A nanobody against a Treponema Hpt domain

A protein surface that mixes hydrocarbon with charge poses a double problem: a binder must cover the oily side chains closely without stripping water from charged groups it cannot pair. The target here, an Hpt domain-containing protein from Treponema sp., presented such a mixture across its helices and loops. All structures and binding effects described below came from computation rather than measurement.

Target sequence: MEEILDIQWGLNLADNDEQLYRTLLEFYLSDNKFDVKELHRLIMISKDEAASYIHRVKGASRQIGAKAASSQGQLIEDILREKATGNLAPLINVFCGIYEKTLKAVNAYLGTEEN

Starting nanobody sequence: EVQLVESGGGLVQAGGSLRLFCAASGFTGPVEYNAWLRQAPGKRREWVALISGKGSKYYADSVKDRFTISRDNAKNTVSLQMNSLKPEDTAIYFCARREKGRPRLWGQGTQVTVSS

Predicted complex (target, then binder):
């Protein structure tokens, strides 16, 4: 139900500064990447570090209007912080699918203009 | 030649403060943005703070309300005030600058270490 990328909401958070919003999207693609192997590695080491990792990805997602990734990241974080119970494997698989769709939406928006 | 040089890093106890500086030289074009990023040992680089050419400021959730980015156009510097530092803020901090129509550039980084 959550939007893959709510552009108007993300623009509003960026003070309706189109150039700034596009910069945040570029950072999302290049500097704030989610790597599922890193999440699994951290889970093996420390649930708190894994929770901090997904928290950061969740926050970056929220900042650009990627509401579905932010919501799914929150579910994973809550389990890692023992605020909820559940099976991480299927939730992480769902997150990966959402993340791939988010990347597609971000790239699509970045391709709509500008030079 | 254009360069960005970070300074102000160091060792600080948890709860303390540091101010990082990024000095720019050789730039002549209009700025699209300045930014700070960081990379902790064994982790991917992450965005920390950004100031647009118009002066709008944006922060990663993990540092919001603790860090403040500022730009001094007269001195050609960008700074990052870091308050209430935590061990998880330990990282190499890089400043970055983008001018319209040019690739993003960044410096070599400055180490910040927060001890518990």
């Amino acid at each position: 139900m959550e939007e893959i990328l709510d552009i108007q909401w993300g623009l509003n958070l960026a003070d309706n500064d189109e150039q700034l919003y596009r910069t945040l999207l570029e950072f999302y693609l290049s500097d704030n990447k989610f790597d599922v192997k890193e999440l699994h590695r951290l889970i093996m080491i420390s649930k708190d570090e894994a929770a901090s990792y997904i928290h950061r990805v969740k926050g970056a997602s929220r900042q650009i209007g990627a509401k579905a990734a932010s919501s799914q990241g929150q579910l994973i974080e809550d389990i890692l912080r023992e605020k909820a119970t559940g099976n991480l494997a299927p939730l992480i698989n769902v997150f990966c699918g959402i993340y791939e769709k988010t990347l597609k939406a971000v790239n699509a928006y970045l391709g709509t203009e500008e030079n | 030649e254009v360069q960005l040089v970070e300074s102000g890093g160091g060792l600080v106890q948890a709860g303390g403060s540091l101010r990082l500086f990024c000095a720019a030289s050789g730039f002549t074009g209009p700025v699209e943005y300045n930014a700070w990023l960081r990379q902790a040992p064994g982790k991917r680089r992450e965005w920390v703070a950004l100031i647009s050419g118009k002066g709008s400021k944006y922060y990663a959730d993990s540092v919001k309300d603790r860090f403040t980015i500022s730009r001094d156009n007269a001195k050609n510097t960008v700074s990052l005030q870091m308050n209430s530092l935590k061990p998880e803020d330990t990282a190499i901090y890089f400043c970055a600058r983008r001018e319209k129509g040019r690739p993003r550039l960044w410096g070599q980084g400055t180490q910040v270490t927060v001890s518990s």

Residues were numbered sequentially along each chain, without an antibody numbering scheme. Every mutation was made in the nanobody, and each candidate was compared with the parent sequence, the best design up to that point. The starting nanobody had no reliably modelled position on the target.

The first candidate, Tyr58→Leu in CDR2, was predicted to improve binding. A definite complex emerged, with the new leucine resting against the target's Leu24. A compact aliphatic group probably suited this nonpolar spot better than a long phenol, although the tyrosine had no dependable contacts for comparison. This became the parent sequence.

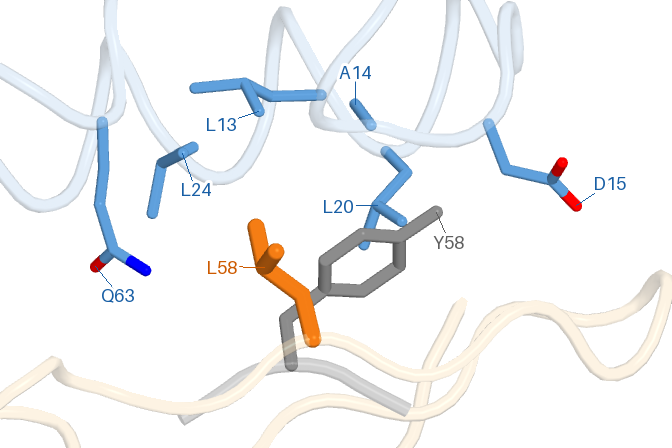
Tyr58→Leu near the target's Ala14, Leu20 and Leu24, with the old side chain gray, the new one orange and target residues blue. These views use one predicted model apiece and draw its polar contacts as dashes; the text counts only contacts that most of the models share.

With Lys54→Ser/Ser56→Gly/Arg98→Lys, predicted affinity fell sharply. In the parent, CDR2's Ser56 had hydrogen-bonded to the target's Asp15, Lys54 had grazed its Asp17, and CDR3's Arg98 had formed a salt bridge with its Glu26. The candidate could not be placed reliably and was dropped. Removing a hydroxyl and a positive charge beside two carboxylates may have contributed, but no mutation was isolated.

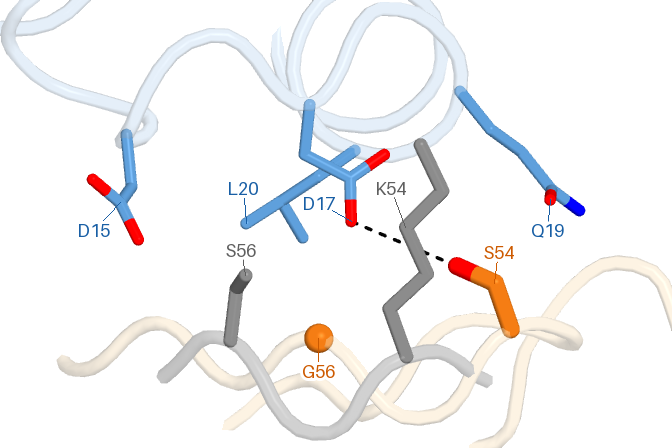
Ser56→Gly and Lys54→Ser near the target's Asp15 and Asp17.

Ser56→Met was predicted to impair binding. Methionine reached the target's Ala14, Asp15 and Leu20 but could not keep serine's hydrogen bond to Asp15, and the nanobody's Ser52 lost its own bond to the target's Asp17. The added nonpolar contact apparently did not repay these losses, so the parent stayed.

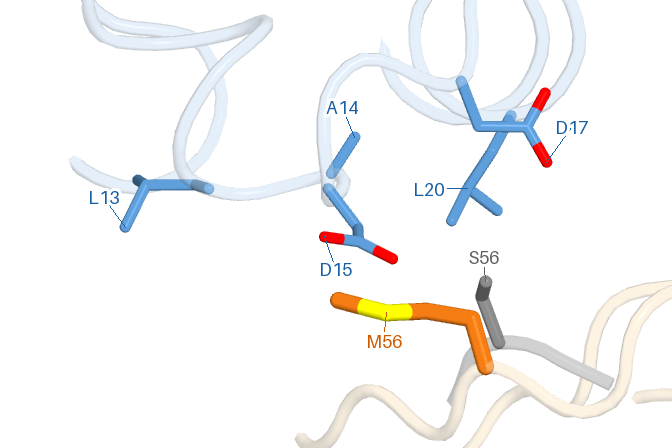
Ser56→Met beside the target's Ala14, Asp15, Asp17 and Leu20.

The predicted effect of Ala35→Arg/Leu50→Ser/Ser56→Thr was strongly negative. CDR1's Ala35 had touched the target's Phe27, while CDR2's Leu50 had covered its Leu20, Thr23 and Phe27. No credible complex remained, and the candidate was discarded. Putting a charge and a hydroxyl against this largely hydrophobic patch was a plausible cause, though threonine, which could in principle retain Ser56's hydrogen bond, might also have contributed.

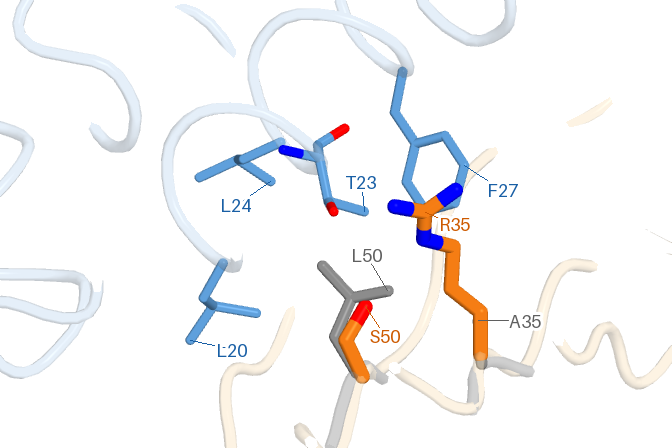
Leu50→Ser and Ala35→Arg, overlaid on the parent's pose, near the target's Leu20, Thr23, Leu24 and Phe27.

Tyr33→Pro/Ser56→Ile/Arg104→Asn raised predicted affinity. The nanobody shifted on the target. In CDR1, Tyr33 had lain against the target's Thr23 and Phe27, whereas proline met its Gln19. Isoleucine exchanged the hydrogen bond to the target's Asp15 for contact with Asp15, Asp17 and Leu20. In CDR3, Arg104 had touched the target's Phe27 and paired with its Asp31; asparagine instead hydrogen-bonded to its Glu26. The framework's Leu37 and Arg45 now reached Phe27 and Asp31, respectively. The gain may have come from this reseating as a whole, and all three mutations were carried forward.

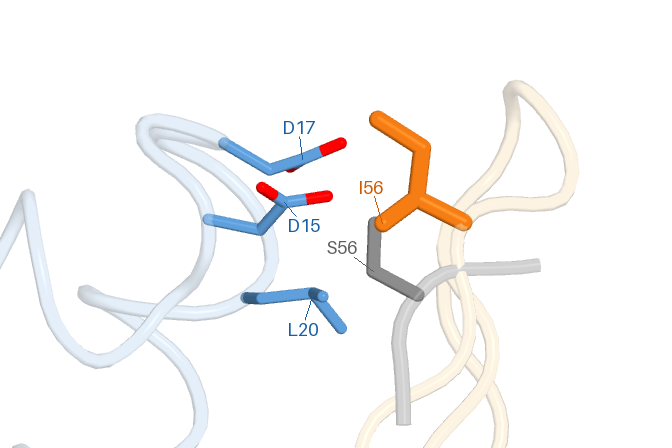
Ser56→Ile beside the target's Asp15, Asp17 and Leu20.

For Pro33→Val, the predicted effect was positive. Proline had touched only the target's Gln19, while valine also reached its Leu20 and Thr23. A small branched side chain seemed to fill the space along this helix more completely, and valine entered the parent sequence.

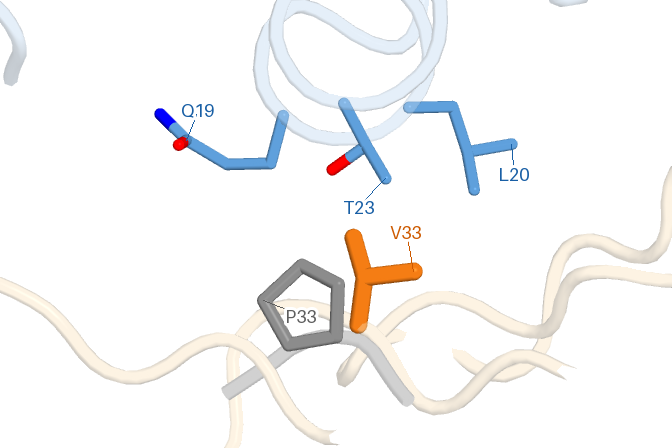
Pro33→Val against the target's Gln19, Leu20 and Thr23.

Ser52→Arg, in CDR2, was predicted to impair binding severely. Serine had hydrogen-bonded to the target's Asp17 while sitting against its Leu20; with arginine, the model found no convincing arrangement. Although a positive charge might seem a natural partner for aspartate, there was probably too little room for so long a side chain. Serine was kept.

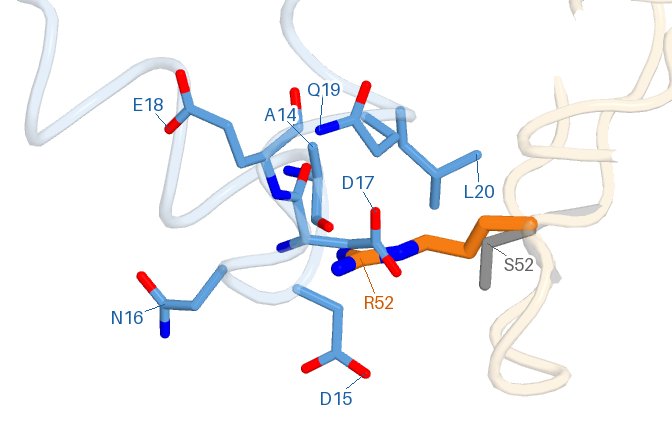
Ser52→Arg, overlaid on the parent's pose, near the target's Asp17, Gln19 and Leu20.

Ile56→Asn/Asn104→Leu left predicted affinity essentially unchanged. Position 56 gave up contact with the target's Asp15 and Leu20 but gained a hydrogen bond to its Asp17. Position 104 made the opposite trade, losing its hydrogen bond to the target's Glu26 and touching Phe27 instead. The effects may have cancelled, or both may have been small. The parent was retained.

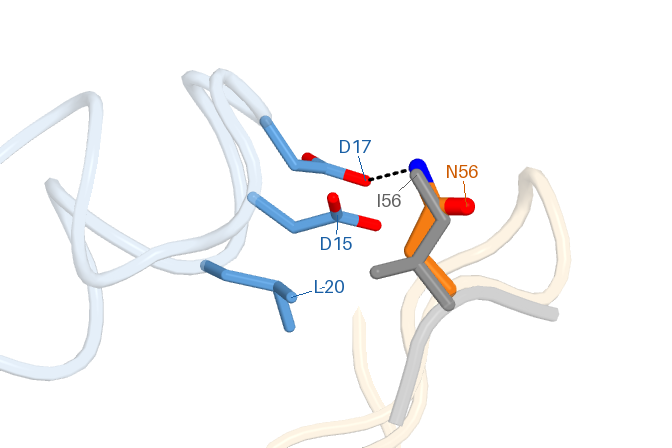
Ile56→Asn beside the target's Asp15, Asp17 and Leu20.

Predicted affinity dropped steeply with Glu32→Ile/Ala35→Tyr/Lys100→His. Isoleucine in CDR1 kept contact with the target's Gln19 and removed a negative charge near its Glu114. Histidine in CDR3 hydrogen-bonded to that same Gln19, where lysine had only brushed the target's Asn115. However, the nanobody moved, and its Leu37 and Arg45 lost the target's Phe27 and Asp31. Tyrosine still touched Phe27, as alanine had, but its bulk may have levered the partners apart. None of the three was kept.

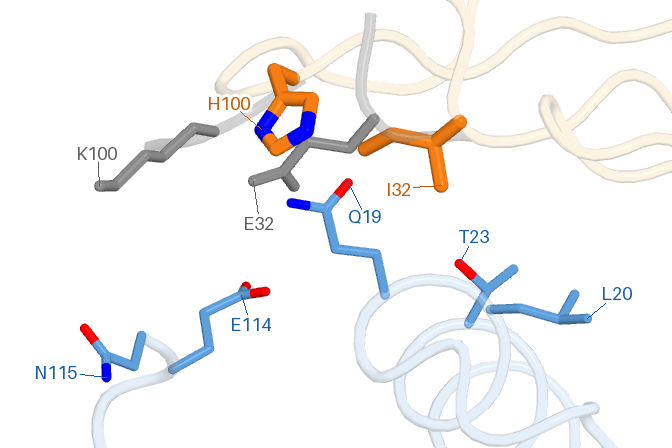
Glu32→Ile and Lys100→His near the target's Gln19, Glu114 and Asn115.

Leu50→Ile had a large negative predicted effect. Both isomers touched the target's Leu20 and Leu24, but isoleucine reached Phe27 in place of Thr23, and the nanobody's Val33 lost contact with the target's Leu20. These modest changes did not fully explain the size of the loss. Branching nearer the backbone may have spoiled a close fit, and leucine remained.

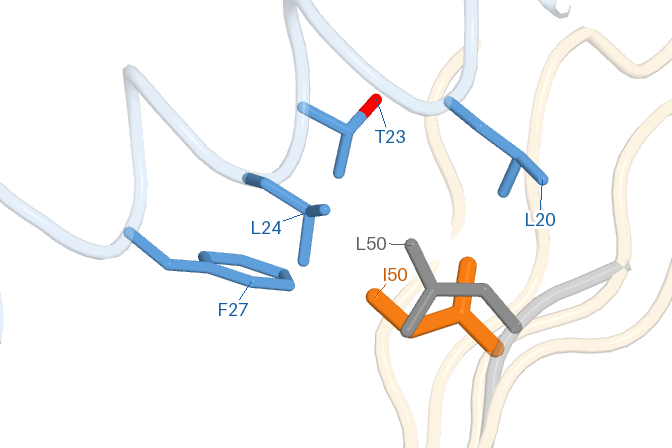
Leu50→Ile among the target's Leu20, Thr23, Leu24 and Phe27.

Ser52→Tyr was predicted to impair binding greatly. No trustworthy complex formed to replace the one in which serine met the target's Asp17 and Leu20. Tyrosine also carries a hydroxyl, but at the far end of a ring, so the result suggested, as arginine had, that size mattered here. The parent stood.

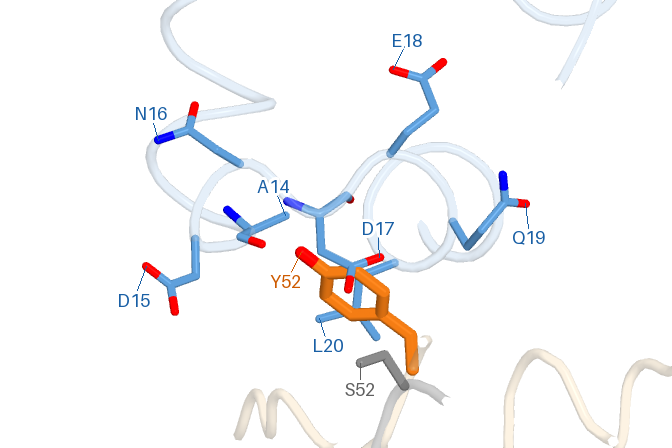
Ser52→Tyr, overlaid on the parent's pose, near the target's Asp17, Gln19 and Leu20.

With Leu58→Arg, the predicted effect was heavily negative. Leucine had nestled against the target's Ala14 and Leu24. Arginine left both, touching its Leu20 and hydrogen-bonding to the backbone of its Leu13, while the nanobody's Val33 and Ser52 lost their hold on Leu20. As with the original tyrosine, a long, polar-tipped side chain seemed poorly matched to this spot. Leucine was retained.

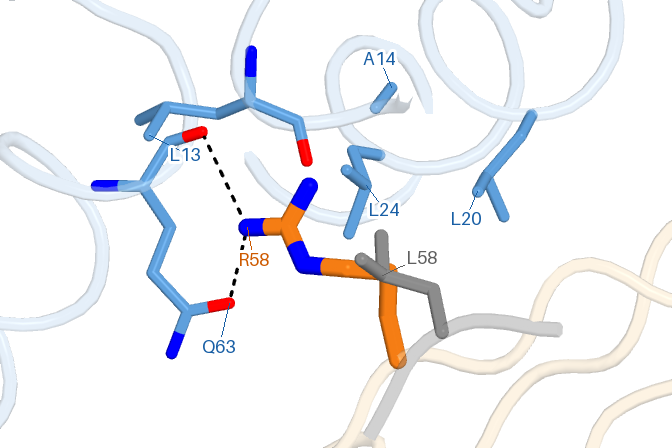
Leu58→Arg near the target's Leu13, Ala14, Leu20 and Leu24.

Glu32→Arg/Ile56→Ser was predicted to improve binding. Glutamate had sat close to the like charge of the target's Glu114; arginine formed a salt bridge with it and hydrogen-bonded to the backbone of Glu114 and Asn115, while still touching Gln19. The restored serine replaced isoleucine's nonpolar contacts with hydrogen bonds to the target's Asp15 and Asp17. The nanobody's Arg98 also left the target's Glu26 and bonded to its Thr23 and Gln19 backbone. Both mutations plausibly served acidic partners better, though their shares could not be separated, and both joined the parent sequence.

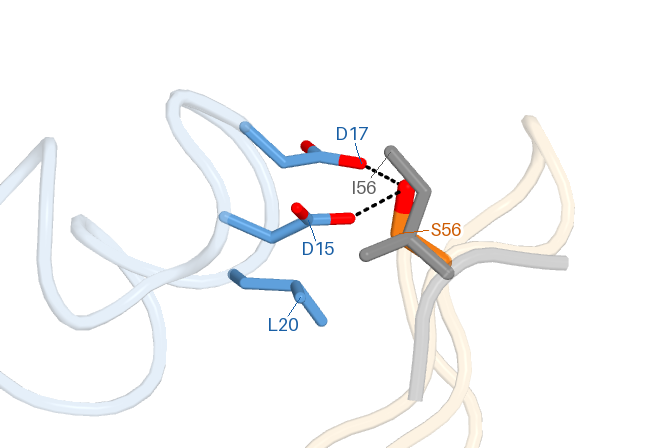
Ile56→Ser beside the target's Asp15, Asp17 and Leu20.

Ile51→Met/Ser52→Asp/Arg98→Ile lowered predicted affinity drastically, and no stable placement was found. CDR2's Ile51 had made only glancing contact with the target's Leu20. Aspartate put a negative charge where serine had bonded to the target's Asp17, and isoleucine could not reproduce Arg98's hydrogen bonds or its salt bridge to the target's Glu114. Either change might have sufficed, and the candidate was set aside.

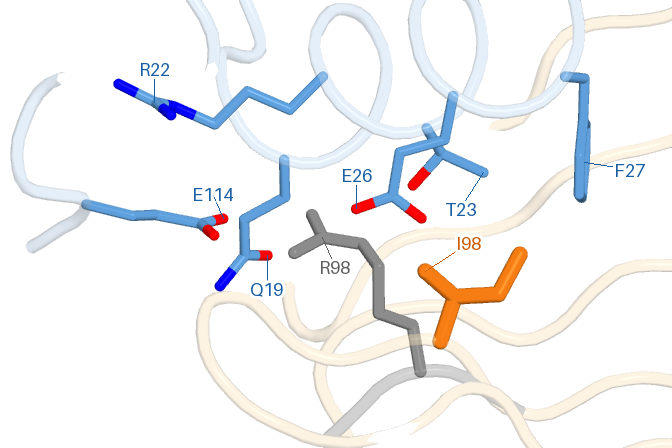
Arg98→Ile, overlaid on the parent's pose, near the target's Gln19, Thr23, Glu26 and Glu114.

The predicted effect of Arg32→Glu/Val33→Tyr/Lys54→Arg was sharply negative. Arg54 made salt bridges with the target's Asp15 and Asp17, where lysine had made little contact. Glu32, however, lost the links to the target's Glu114 and Asn115, and Tyr33 touched its Thr23 and Phe27 without valine's contacts to Gln19 and Leu20. Any benefit from the new ion pairs was apparently outweighed, and the parent was kept.

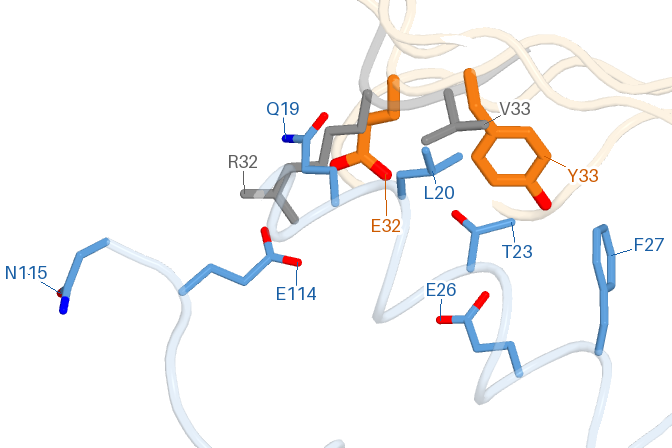
Val33→Tyr and Arg32→Glu near the target's Gln19, Thr23, Phe27 and Glu114.

Ser52→His/Asn104→His was predicted to impair binding badly. The mutations removed the side chains that had hydrogen-bonded to the target's Asp17 and Glu26, respectively, and the complex could no longer be modelled with confidence. Since position 104 had accepted leucine in another candidate, crowding at position 52 was the likelier cause. Neither histidine was adopted.

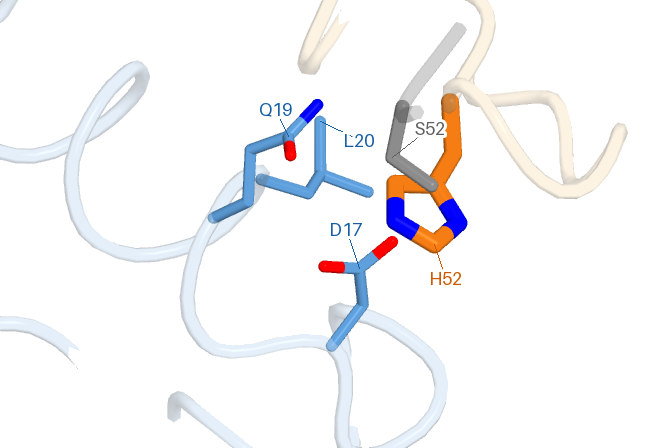
Ser52→His, overlaid on the parent's pose, near the target's Asp17, Gln19 and Leu20.

With Arg32→Lys/Val33→Tyr, predicted affinity fell steeply. Lysine preserved the salt bridge to the target's Glu114 but not arginine's hydrogen bonds to the backbone there. Tyrosine again exchanged the target's Gln19 and Leu20 for Phe27, and again the nanobody's Arg45 and Ser52 lost contact with the target's Asp31 and Leu20. The repetition pointed to tyrosine's bulk, without clearing lysine. The parent was unchanged.

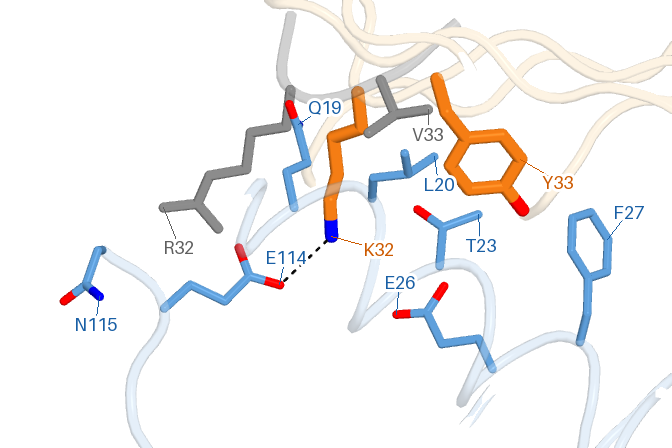
Arg32→Lys and Val33→Tyr near the target's Gln19, Phe27, Glu114 and Asn115.

The best design was therefore the parent sequence carrying Glu32→Arg/Tyr33→Val/Tyr58→Leu/Arg104→Asn relative to the start. It had a confidently modelled interface and was predicted to bind far better than the starting nanobody.

Final nanobody sequence: EVQLVESGGGLVQAGGSLRLFCAASGFTGPVRVNAWLRQAPGKRREWVALISGKGSKLYADSVKDRFTISRDNAKNTVSLQMNSLKPEDTAIYFCARREKGRPNLWGQGTQVTVSS

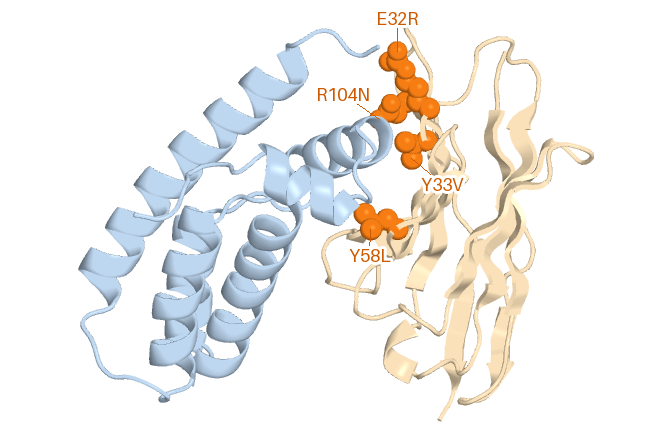
The final complex, with the target pale blue, the nanobody pale orange and side chains that differ from the start as orange spheres.

The predictions favored a closely fitted nonpolar centre over the target's Ala14, Leu20, Thr23, Leu24 and Phe27. On the nanobody this meant valine at 33 and leucine at 50 and 58, with Ala35 and the framework's Leu37, Trp47 and Trp106 gathered around the target's Phe27.

At the acidic rim, they favored small hydrogen-bond donors, the nanobody's Ser52 and Ser56, facing the target's Asp15 and Asp17. The preferred design also paired its Arg32 and Arg98 with the target's Glu114 and its Arg45 with the target's Asp31. Asn104 bonded to the target's Glu26, although that position appeared more tolerant.

The clearest things to avoid, according to the predictions, were large side chains at nanobody position 52, isoleucine at 50, methionine at 56, and tyrosine or arginine at 58. Combined mutations also cast doubt on bulk at 33 and 35 and on a negative charge at 32 or 52. New hydrogen bonds and salt bridges were not favored when they came at the expense of the central fit.